The target is a nucleotidyltransferase domain-containing protein from Variovorax: MPALLRRPIGDILRDRSDARRAFLRPQIERTLVELRRNGVTCEVIGSFARVNETIDAETDLDILVERKGALTEGEIWNLAWSNLTDVDVDLVFAEHLPPRKVALMKEHARG

Starting antibody Fv, with each chain numbered sequentially: VH: QVQLVQSGAEVKKPGASVKVSCKASGYSFTKAEMHWVRQAPGQGLEWMGYISAKDDAIKYNEKFKGKATMTSDTSASTAYMELSSLRSDDTAVYYCARFNKRIRSLDYWGQGTTVTVSS VL: DIVMTQSPSTLSASVGDRVTITCKASQSINNFLAWYQQKPGKAPKLLISDATTLQSGVPSRFSGSGSGTEFTLTISSLQPDDFATYFCQQTDTVPLTFGQGTKLEIK

The two are predicted to dock like this:
């Protein structure tokens, strides 16, 4: 019979973070598919990309846009809003950043 | 209450520099972009560019590259814009304004800072 | 750069009139347009976002319409408080350019 263990606050926060990630995954995947169908080159970066990092209700979903393809910035924002209704979205357009900064964001996304 | 409070009016000679401040309160400074807008006397509004304190993204309108430098201090919730090598046609009111990403619009504006460049 | 052209540049009207200000974009901007009101000596105030969305605290006599390249701001019954300069701004693509403005004067 397994003993009931007192759960550290860190384990509780991890469980909540994992549940939130699972809840948002369909919205995120749908958004990325739709953007890519329009020729957008994009990836999730930041806290959502780093699987070992805990997130909460205030954590933004950061999406790096490397190429806009057939869409304008406004169209990309509109598509993101229409599909991502349960999380605050932050779009990061690579064309507004130095290439070194973009590379760093992509490296940090892996962990 | 969102509020943007800018530094006071400046009178400068040609060739000088000026640094305008914009102190934000009532929202999370890193959750919005700060945009700068110029209005010469009797003229319309010109978009100068923005800075995002969250990811250090900066975009200048090409017209103002080399003239304007935008920075921020997150710990003070303050954005700055420095104008260098001032000329008489830099005389204008300079506004900071918060860009609300959800509505893609400048929803709160500072009171404006008048910069006058004369000999 | 996307050029935003407003018309008219100056509009004289009487209290109670219906007034319409137009804004044309040099290329499609879908619905990514904002309208601002500016009174003398004051900062601009956001009236309408996304071409049609009235901002909180803005009187319902203000409305926006249009998409693509042509947009209008309408004041259904002009009030004395509406004397101002009105600016459109496209928010689709940086640089986020403004129209040149429309000055609304009372007769």
């Amino acid at each position: 019979m397994p003993a009931l263990l007192r759960r550290p606050i860190g384990d509780i926060l991890r469980d909540r973070s994992d549940a939130r990630r699972a809840f948002l995954r369909p919205q995120i995947e749908r958004t990325l598919v739709e953007l890519r169908r329009n020729g957008v080159t994009c990836e999730v970066i930041g806290s959502f990309a780093r699987v070992n990092e805990t997130i909460d209700a205030e954590t933004d979903l950061d999406i790096l846009v490397e190429r806009k393809g057939a869409l304008t910035e406004g169209e990309i924002w509109n598509l993101a809003w229409s599909n991502l209704t349960d999380v605050d979205v932050d779009l990061v357009f690579a064309e507004h950043l130095p290439p070194r900064k973009v590379a760093l964001m992509k490296e940090h996304a892996r962990g | 209450q969102v509020q943007l409070v800018q530094s006071g009016a400046e009178v400068k000679k040609p060739g000088a520099s000026v640094k305008v401040s914009c102190k934000a309160s009532g929202y999370s400074f890193t959750k919005a972009e700060m945009h700068w807008v110029r209005q010469a006397p009797g003229q319309g509004l010109e978009w100068m560019g923005y800075i995002s304190a969250k990811d250090d993204a900066i975009k200048y309108n090409e017209k103002f590259k080399g003239k304007a430098t935008m920075t921020s201090d997150t710990s003070a919730s303050t954005a700055y814009m420095e104008l260098s090598s001032l000329r008489s046609d830099d005389t204008a009111v300079y506004y900071c304004a918060r860009f609300n990403k959800r509505i893609r619009s400048l929803d709160y504006w500072g009171q404006g800072t008048t910069v006058t460049v004369s000999s | 750069d996307i050029v935003m052209t407003q018309s008219p540049s100056t509009l004289s009207a009487s209290v109670g009139d219906r007034v319409t200000i137009t804004c044309k974009a040099s290329q499609s901007i879908n619905n990514f347009l904002a309208w601002y009101q500016q009174k003398p000596g004051k900062a601009p105030k956001l009236l309408i976002s996304d071409a049609t969305t009235l901002q909180s605290g803005v009187p319902s006599r203000f409305s926006g319409s249009g998409s693509g390249t042509e947009f209008t701001l309408t004041i259904s019954s002009l009030q004395p408080d509406d004397f101002a300069t009105y600016f459109c701004q496209q928010t689709d693509t940086v640089p986020l350019t403004f129209g040149q403005g429309t000055k609304l004067e009372i007769k």

All structures and effects described here are computed rather than measured, and real binding may differ.

## Mutant 1: positions 55, 104 and 94

Heavy-chain D55L/R104P with light-chain V94F weakens predicted binding. In the starting design, heavy-chain D55 touches target K101 and M105, heavy-chain R104 rests against target G74 and W77, and light-chain V94 only grazes target E73 and H96. The mutant cannot be placed reliably on the target. Proline may distort CDR-H3, but its effect cannot be separated from the others.

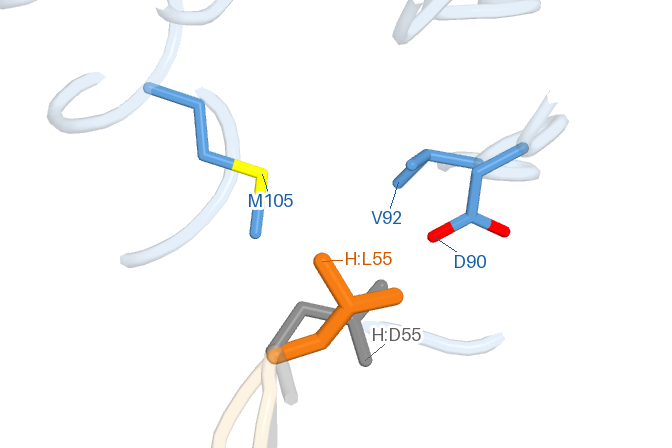
Heavy-chain D55L near target D90, V92 and M105, with the old side chain gray, the new one orange and target residues blue. The close-ups each come from a single predicted structure, whose polar contacts are dashed; the description keeps to bonds found in a majority of the models.

## Mutant 2: positions 58, 104 and 30

Predicted binding is weaker after heavy-chain I58K/R104L and light-chain N30S. Beforehand, heavy-chain I58 makes marginal contact with target H96, heavy-chain R104 meets target G74 and W77, and light-chain N30 hydrogen-bonds to target E75. No dependable complex emerges to show what replaces these contacts, so the cause stays open.

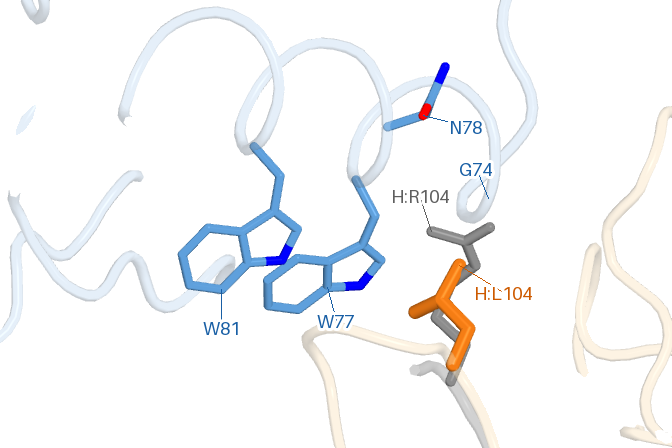
Heavy-chain R104L beside target G74, W77, N78 and W81.

## Mutant 3: position 102

Heavy-chain R102K leaves predicted binding about the same. This CDR-H3 arginine lies against target W81. Lysine keeps that contact and forms a salt bridge with target D88, while light-chain D92 gains a hydrogen bond to the backbone of target G74. Either long, positive side chain seems to suit a site between an aromatic ring and a carboxylate. Arginine stays.

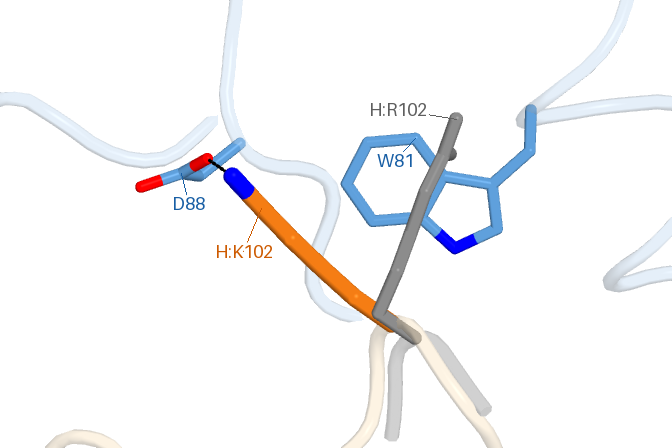
Heavy-chain R102K with target W81 and D88.

## Mutant 4: positions 103 and 92

Pairing heavy-chain I103M with light-chain D92H gives weaker predicted binding. The isoleucine has no consistent target contact, whereas the aspartate, in CDR-L3, hydrogen-bonds to target T72 and pairs backbone to backbone with target G74. That makes D92H the likelier cause, although the mutant's binding geometry is too uncertain to confirm it.

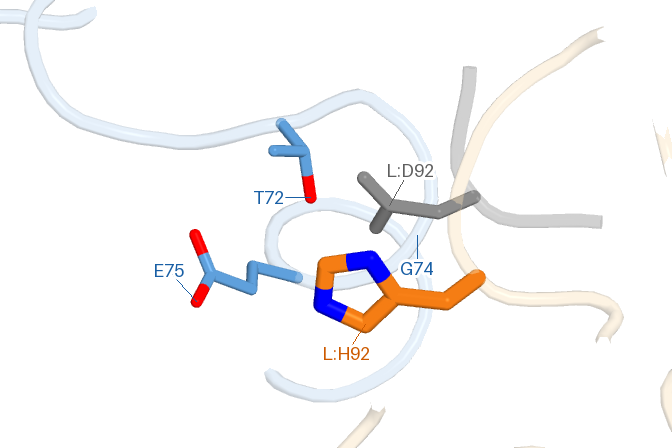
Light-chain D92H near target T72, G74 and E75.

## Mutant 5: position 94

Light-chain V94S makes predicted binding much stronger. Valine at this CDR-L3 position scarcely reaches target E73 and H96, but serine hydrogen-bonds to E73 through both side chain and backbone. A small hydroxyl donor is a natural partner for a carboxylate, which probably explains the gain, even as light-chain N30 loses its packing against target E75. This becomes the best design so far.

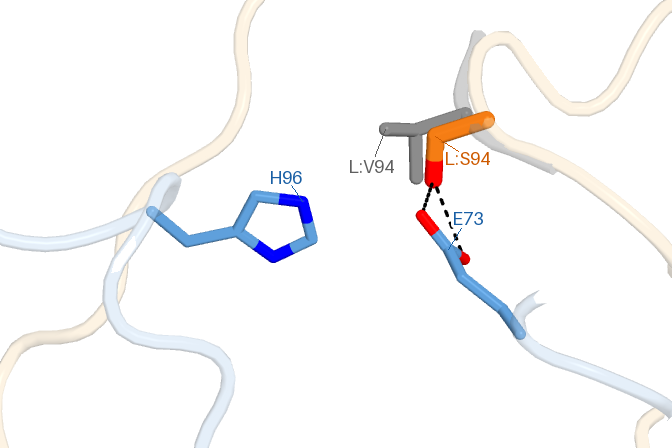
Light-chain V94S beside target E73 and H96.

## Mutant 6: positions 104 and 32

With heavy-chain R104F and light-chain F32Q, predicted binding is much weaker. Both original residues cover the same target helix, the arginine at G74 and W77 and the phenylalanine at G74, E75 and N78. Changing them together may spoil that fit, but the mutant yields no trustworthy arrangement to inspect.

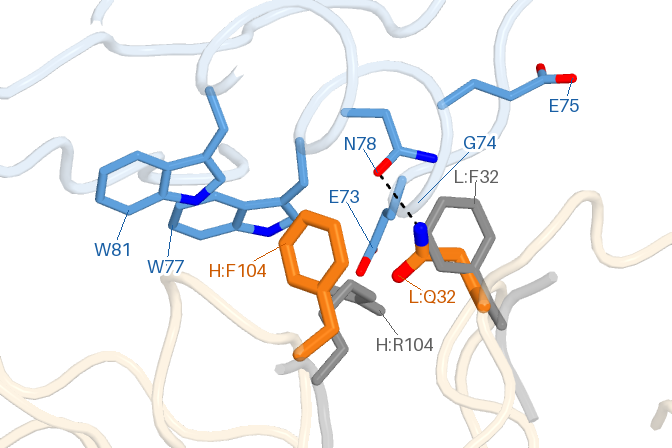
Heavy-chain R104F and light-chain F32Q around target G74, E75, W77 and N78.

## Mutant 7: positions 55 and 30

Heavy-chain D55T with light-chain N30S strengthens predicted binding, and both are carried forward. The CDR-H2 aspartate sits close to another negative charge, target D90. Neutral threonine keeps the packing against target V92 and M105 and the backbone hydrogen bond to target K101. In CDR-L1, serine gives up asparagine's hydrogen bond to target E75. Relief of repulsion is the more plausible benefit, though neither mutation is tested alone.

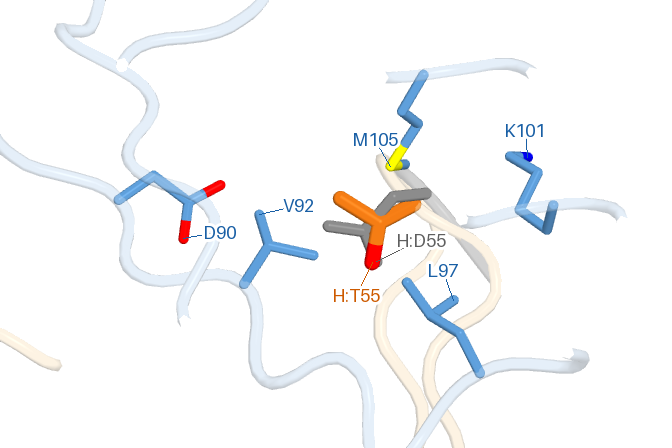
Heavy-chain D55T among target D90, V92, K101 and M105.

## Mutant 8: positions 58 and 94

Heavy-chain I58K and light-chain S94F make little difference to predicted binding and are not kept. Heavy-chain position 58 bonds backbone to backbone with target H96, whichever side chain it carries. Phenylalanine trades serine's hydrogen bond to target E73 for packing against E73 and H96, which may compensate. Elsewhere, heavy-chain D56 loses its salt bridge with target K101.

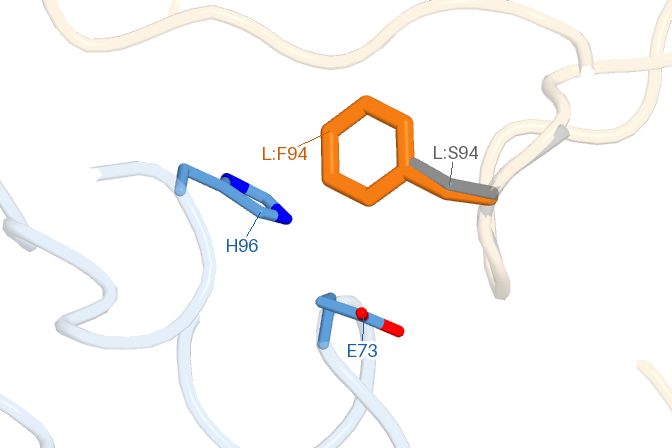
Light-chain S94F with target E73 and H96.

## Mutant 9: position 101

After heavy-chain K101Y, predicted binding is essentially unchanged. The CDR-H3 lysine lies along target W77, bonds through its backbone to W81 and forms a salt bridge with D90. Tyrosine loses the bridge, rests against W81 and makes a backbone hydrogen bond to W77, which light-chain F32 now also touches. Aromatic contact appears to offset the lost charge pair. Lysine is retained.

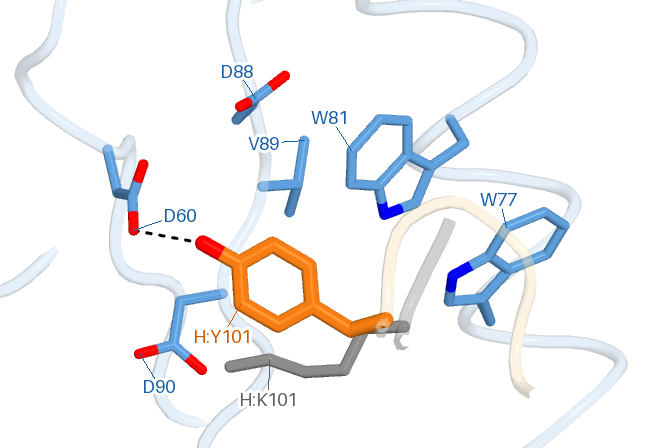
Heavy-chain K101Y near target W77, W81, D88 and D90.

## Mutant 10: positions 104, 32 and 92

Heavy-chain R104Y with light-chain F32S/D92Q sharply weakens predicted binding. The original residues converge on target G74 and between them also reach T72, E75, W77 and N78. Glycine leaves a helix surface open to close approach, and replacing these partners together probably disrupts the fit. The new contacts cannot be modelled with confidence.

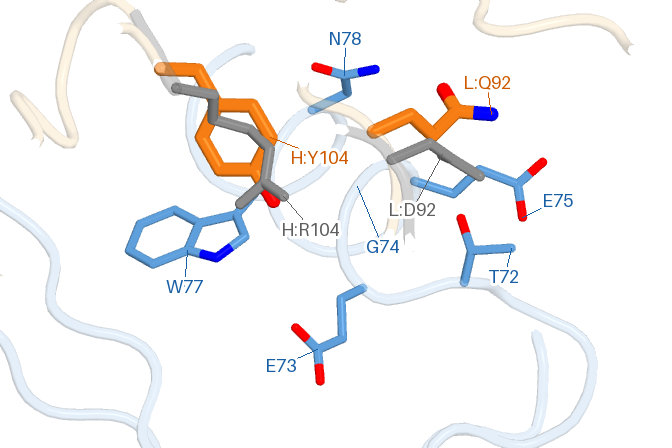
Light-chain D92Q and heavy-chain R104Y around target T72, G74, E75 and W77.

## Mutant 11: position 32

Light-chain F32M holds predicted binding roughly level. Methionine preserves this CDR-L1 residue's contact with target G74 and E75 but loses that with N78. The site seems to need nonpolar bulk more than an aromatic ring. Phenylalanine remains in place.

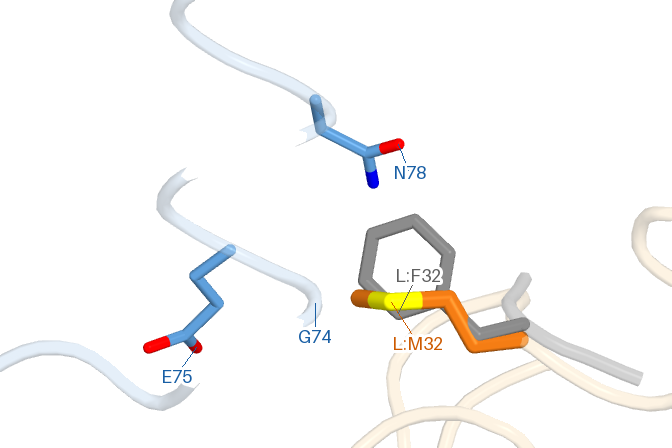
Light-chain F32M beside target G74, E75 and N78.

## Mutant 12: position 92

Light-chain D92I results in weaker predicted binding. Isoleucine keeps the backbone hydrogen bond with target G74 and sits against that residue, but aspartate's hydrogen bond and packing with target T72 disappear. A hydrocarbon side chain cannot accept a bond from threonine's hydroxyl, so the loss suggests that this polar contact matters.

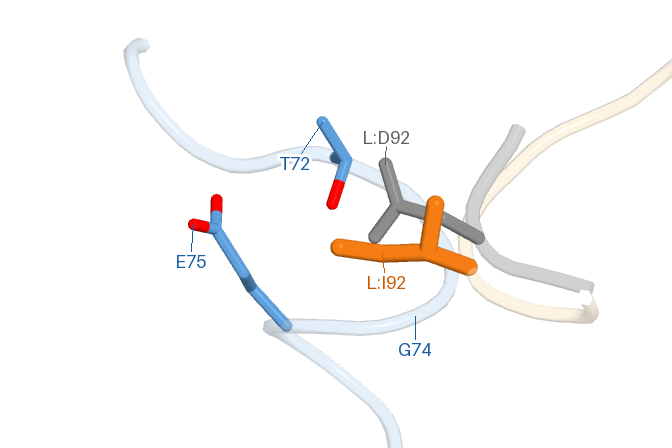
Light-chain D92I near target T72, G74 and E75.

## Mutant 13: positions 55, 104 and 31

Heavy-chain T55D/R104L with light-chain N31K gives stronger predicted binding and becomes the best design so far. The new CDR-L1 lysine hydrogen-bonds to target N78, where the shorter asparagine has no lasting contact. Leucine stays against target W77 but leaves G74, aspartate restores the like-charge approach to target D90, and heavy-chain A57 loses contact with target H96. The lysine's reach may outweigh these apparent costs, though leucine could also help. Its presence here shows that R104L, also part of mutant 2, can be accommodated.

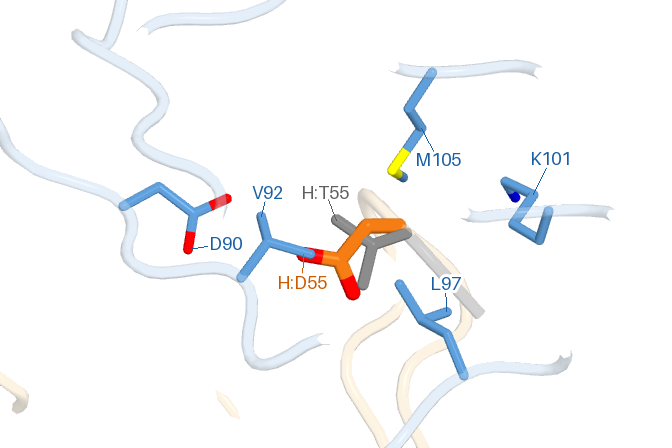
Heavy-chain T55D among target D90, V92, K101 and M105.

## Mutant 14: positions 58 and 94 again

On this new background, heavy-chain I58K with light-chain S94F again leaves predicted binding about the same, and neither is kept. The backbone bond to target H96 persists, and phenylalanine replaces hydrogen bonding to target E73 with packing against E73 and H96. In the heavy chain, A57 regains target H96, while D55 loses target V92 and D56 its salt bridge with target K101. These exchanges appear to balance.

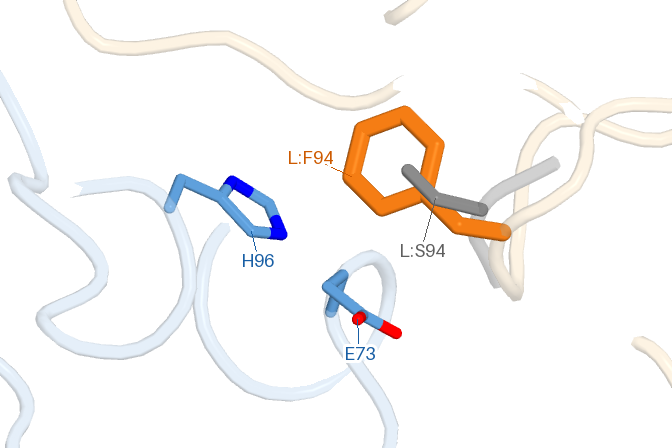
Light-chain S94F beside target E73 and H96.

## Mutant 15: positions 55, 59 and 104

Heavy-chain D55P/K59F/L104F makes predicted binding far weaker. Before the change, D55 bonds through its backbone to target K101, K59 leans on target H96, and L104 meets target W77. Proline may reshape CDR-H2, and the rigid rings may fit poorly, but without a credible bound structure neither explanation can be singled out.

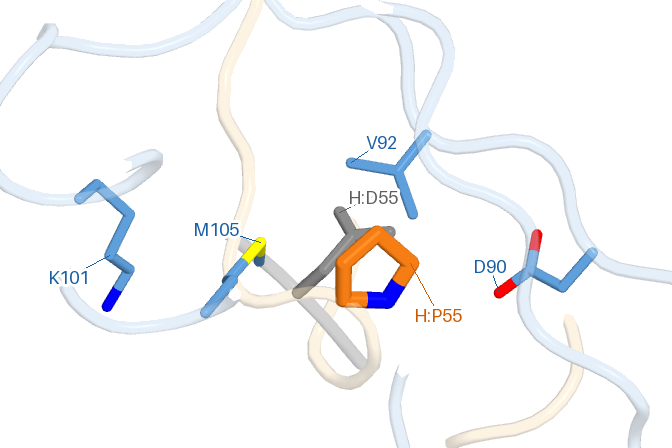
Heavy-chain D55P near target D90, V92, K101 and M105.

## Mutant 16: positions 55 and 96

With heavy-chain D55T and light-chain L96F, predicted binding is stronger, and both are kept. Threonine again removes the negative charge beside target D90 while preserving contacts with target V92, K101 and M105. In CDR-L3, the larger phenylalanine reaches target E73, where leucine makes no persistent contact. Heavy-chain A57 also returns to target H96. Reduced repulsion and fuller packing may both contribute.

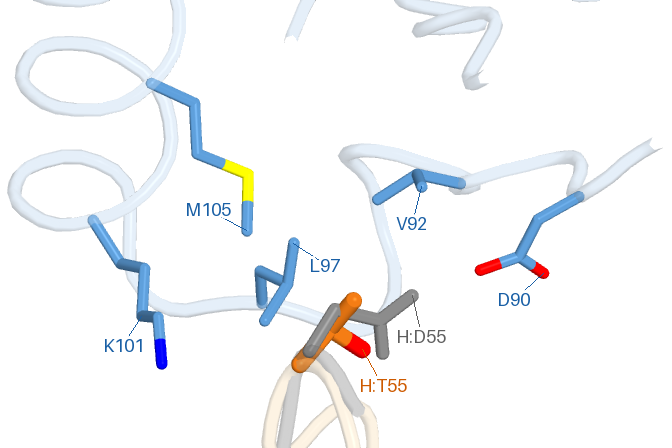
Heavy-chain D55T with target D90, V92, L97, K101 and M105.

## What the target asks of a binder

Mutant 16 is the best design overall, with much stronger predicted binding than the start. It carries heavy-chain D55T/R104L and light-chain N30S/N31K/V94S/L96F.

Its sequence: VH: QVQLVQSGAEVKKPGASVKVSCKASGYSFTKAEMHWVRQAPGQGLEWMGYISAKTDAIKYNEKFKGKATMTSDTSASTAYMELSSLRSDDTAVYYCARFNKRILSLDYWGQGTTVTVSS VL: DIVMTQSPSTLSASVGDRVTITCKASQSISKFLAWYQQKPGKAPKLLISDATTLQSGVPSRFSGSGSGTEFTLTISSLQPDDFATYFCQQTDTSPFTFGQGTKLEIK

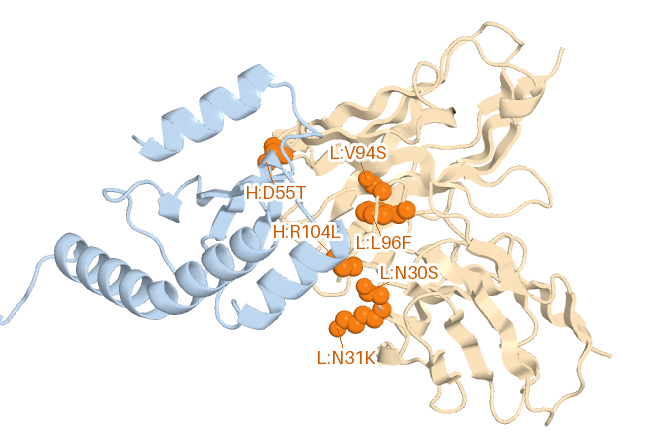
The whole final complex, with the target pale blue, the binder pale orange and side chains that differ from the start as orange spheres.

The predictions favor positive side chains facing the target's acidic patch. Heavy-chain K31, K54, K101 and R102 form salt bridges across target D60, D62, D88 and D90, although the first two are never varied and tyrosine can replace the third. Heavy-chain position 55 appears best served by neutral threonine, while its CDR-H2 neighbors Y50, A57, I58 and K59 hold target H96.

Along the target helix beginning at E73, the clearest preference is for light-chain position 94 to engage that glutamate. Serine does so by hydrogen bonding, and phenylalanine, tested only alongside other mutations, seems to manage by packing. Elsewhere in the light chain, the predictions favor aspartate at 92 for target T72 and nonpolar bulk at 32. With less certainty, they favor lysine at 31 and phenylalanine at 96. Heavy-chain position 104 can cover target W77 with arginine or leucine.

The predictions argue against losing the hydrogen bond to target T72 and, more tentatively, against placing an acid beside target D90. Proline at heavy-chain 55 or 104 and aromatic rings at 104 also warrant caution: they occur only in mutants with weaker predicted binding, though always together with other changes.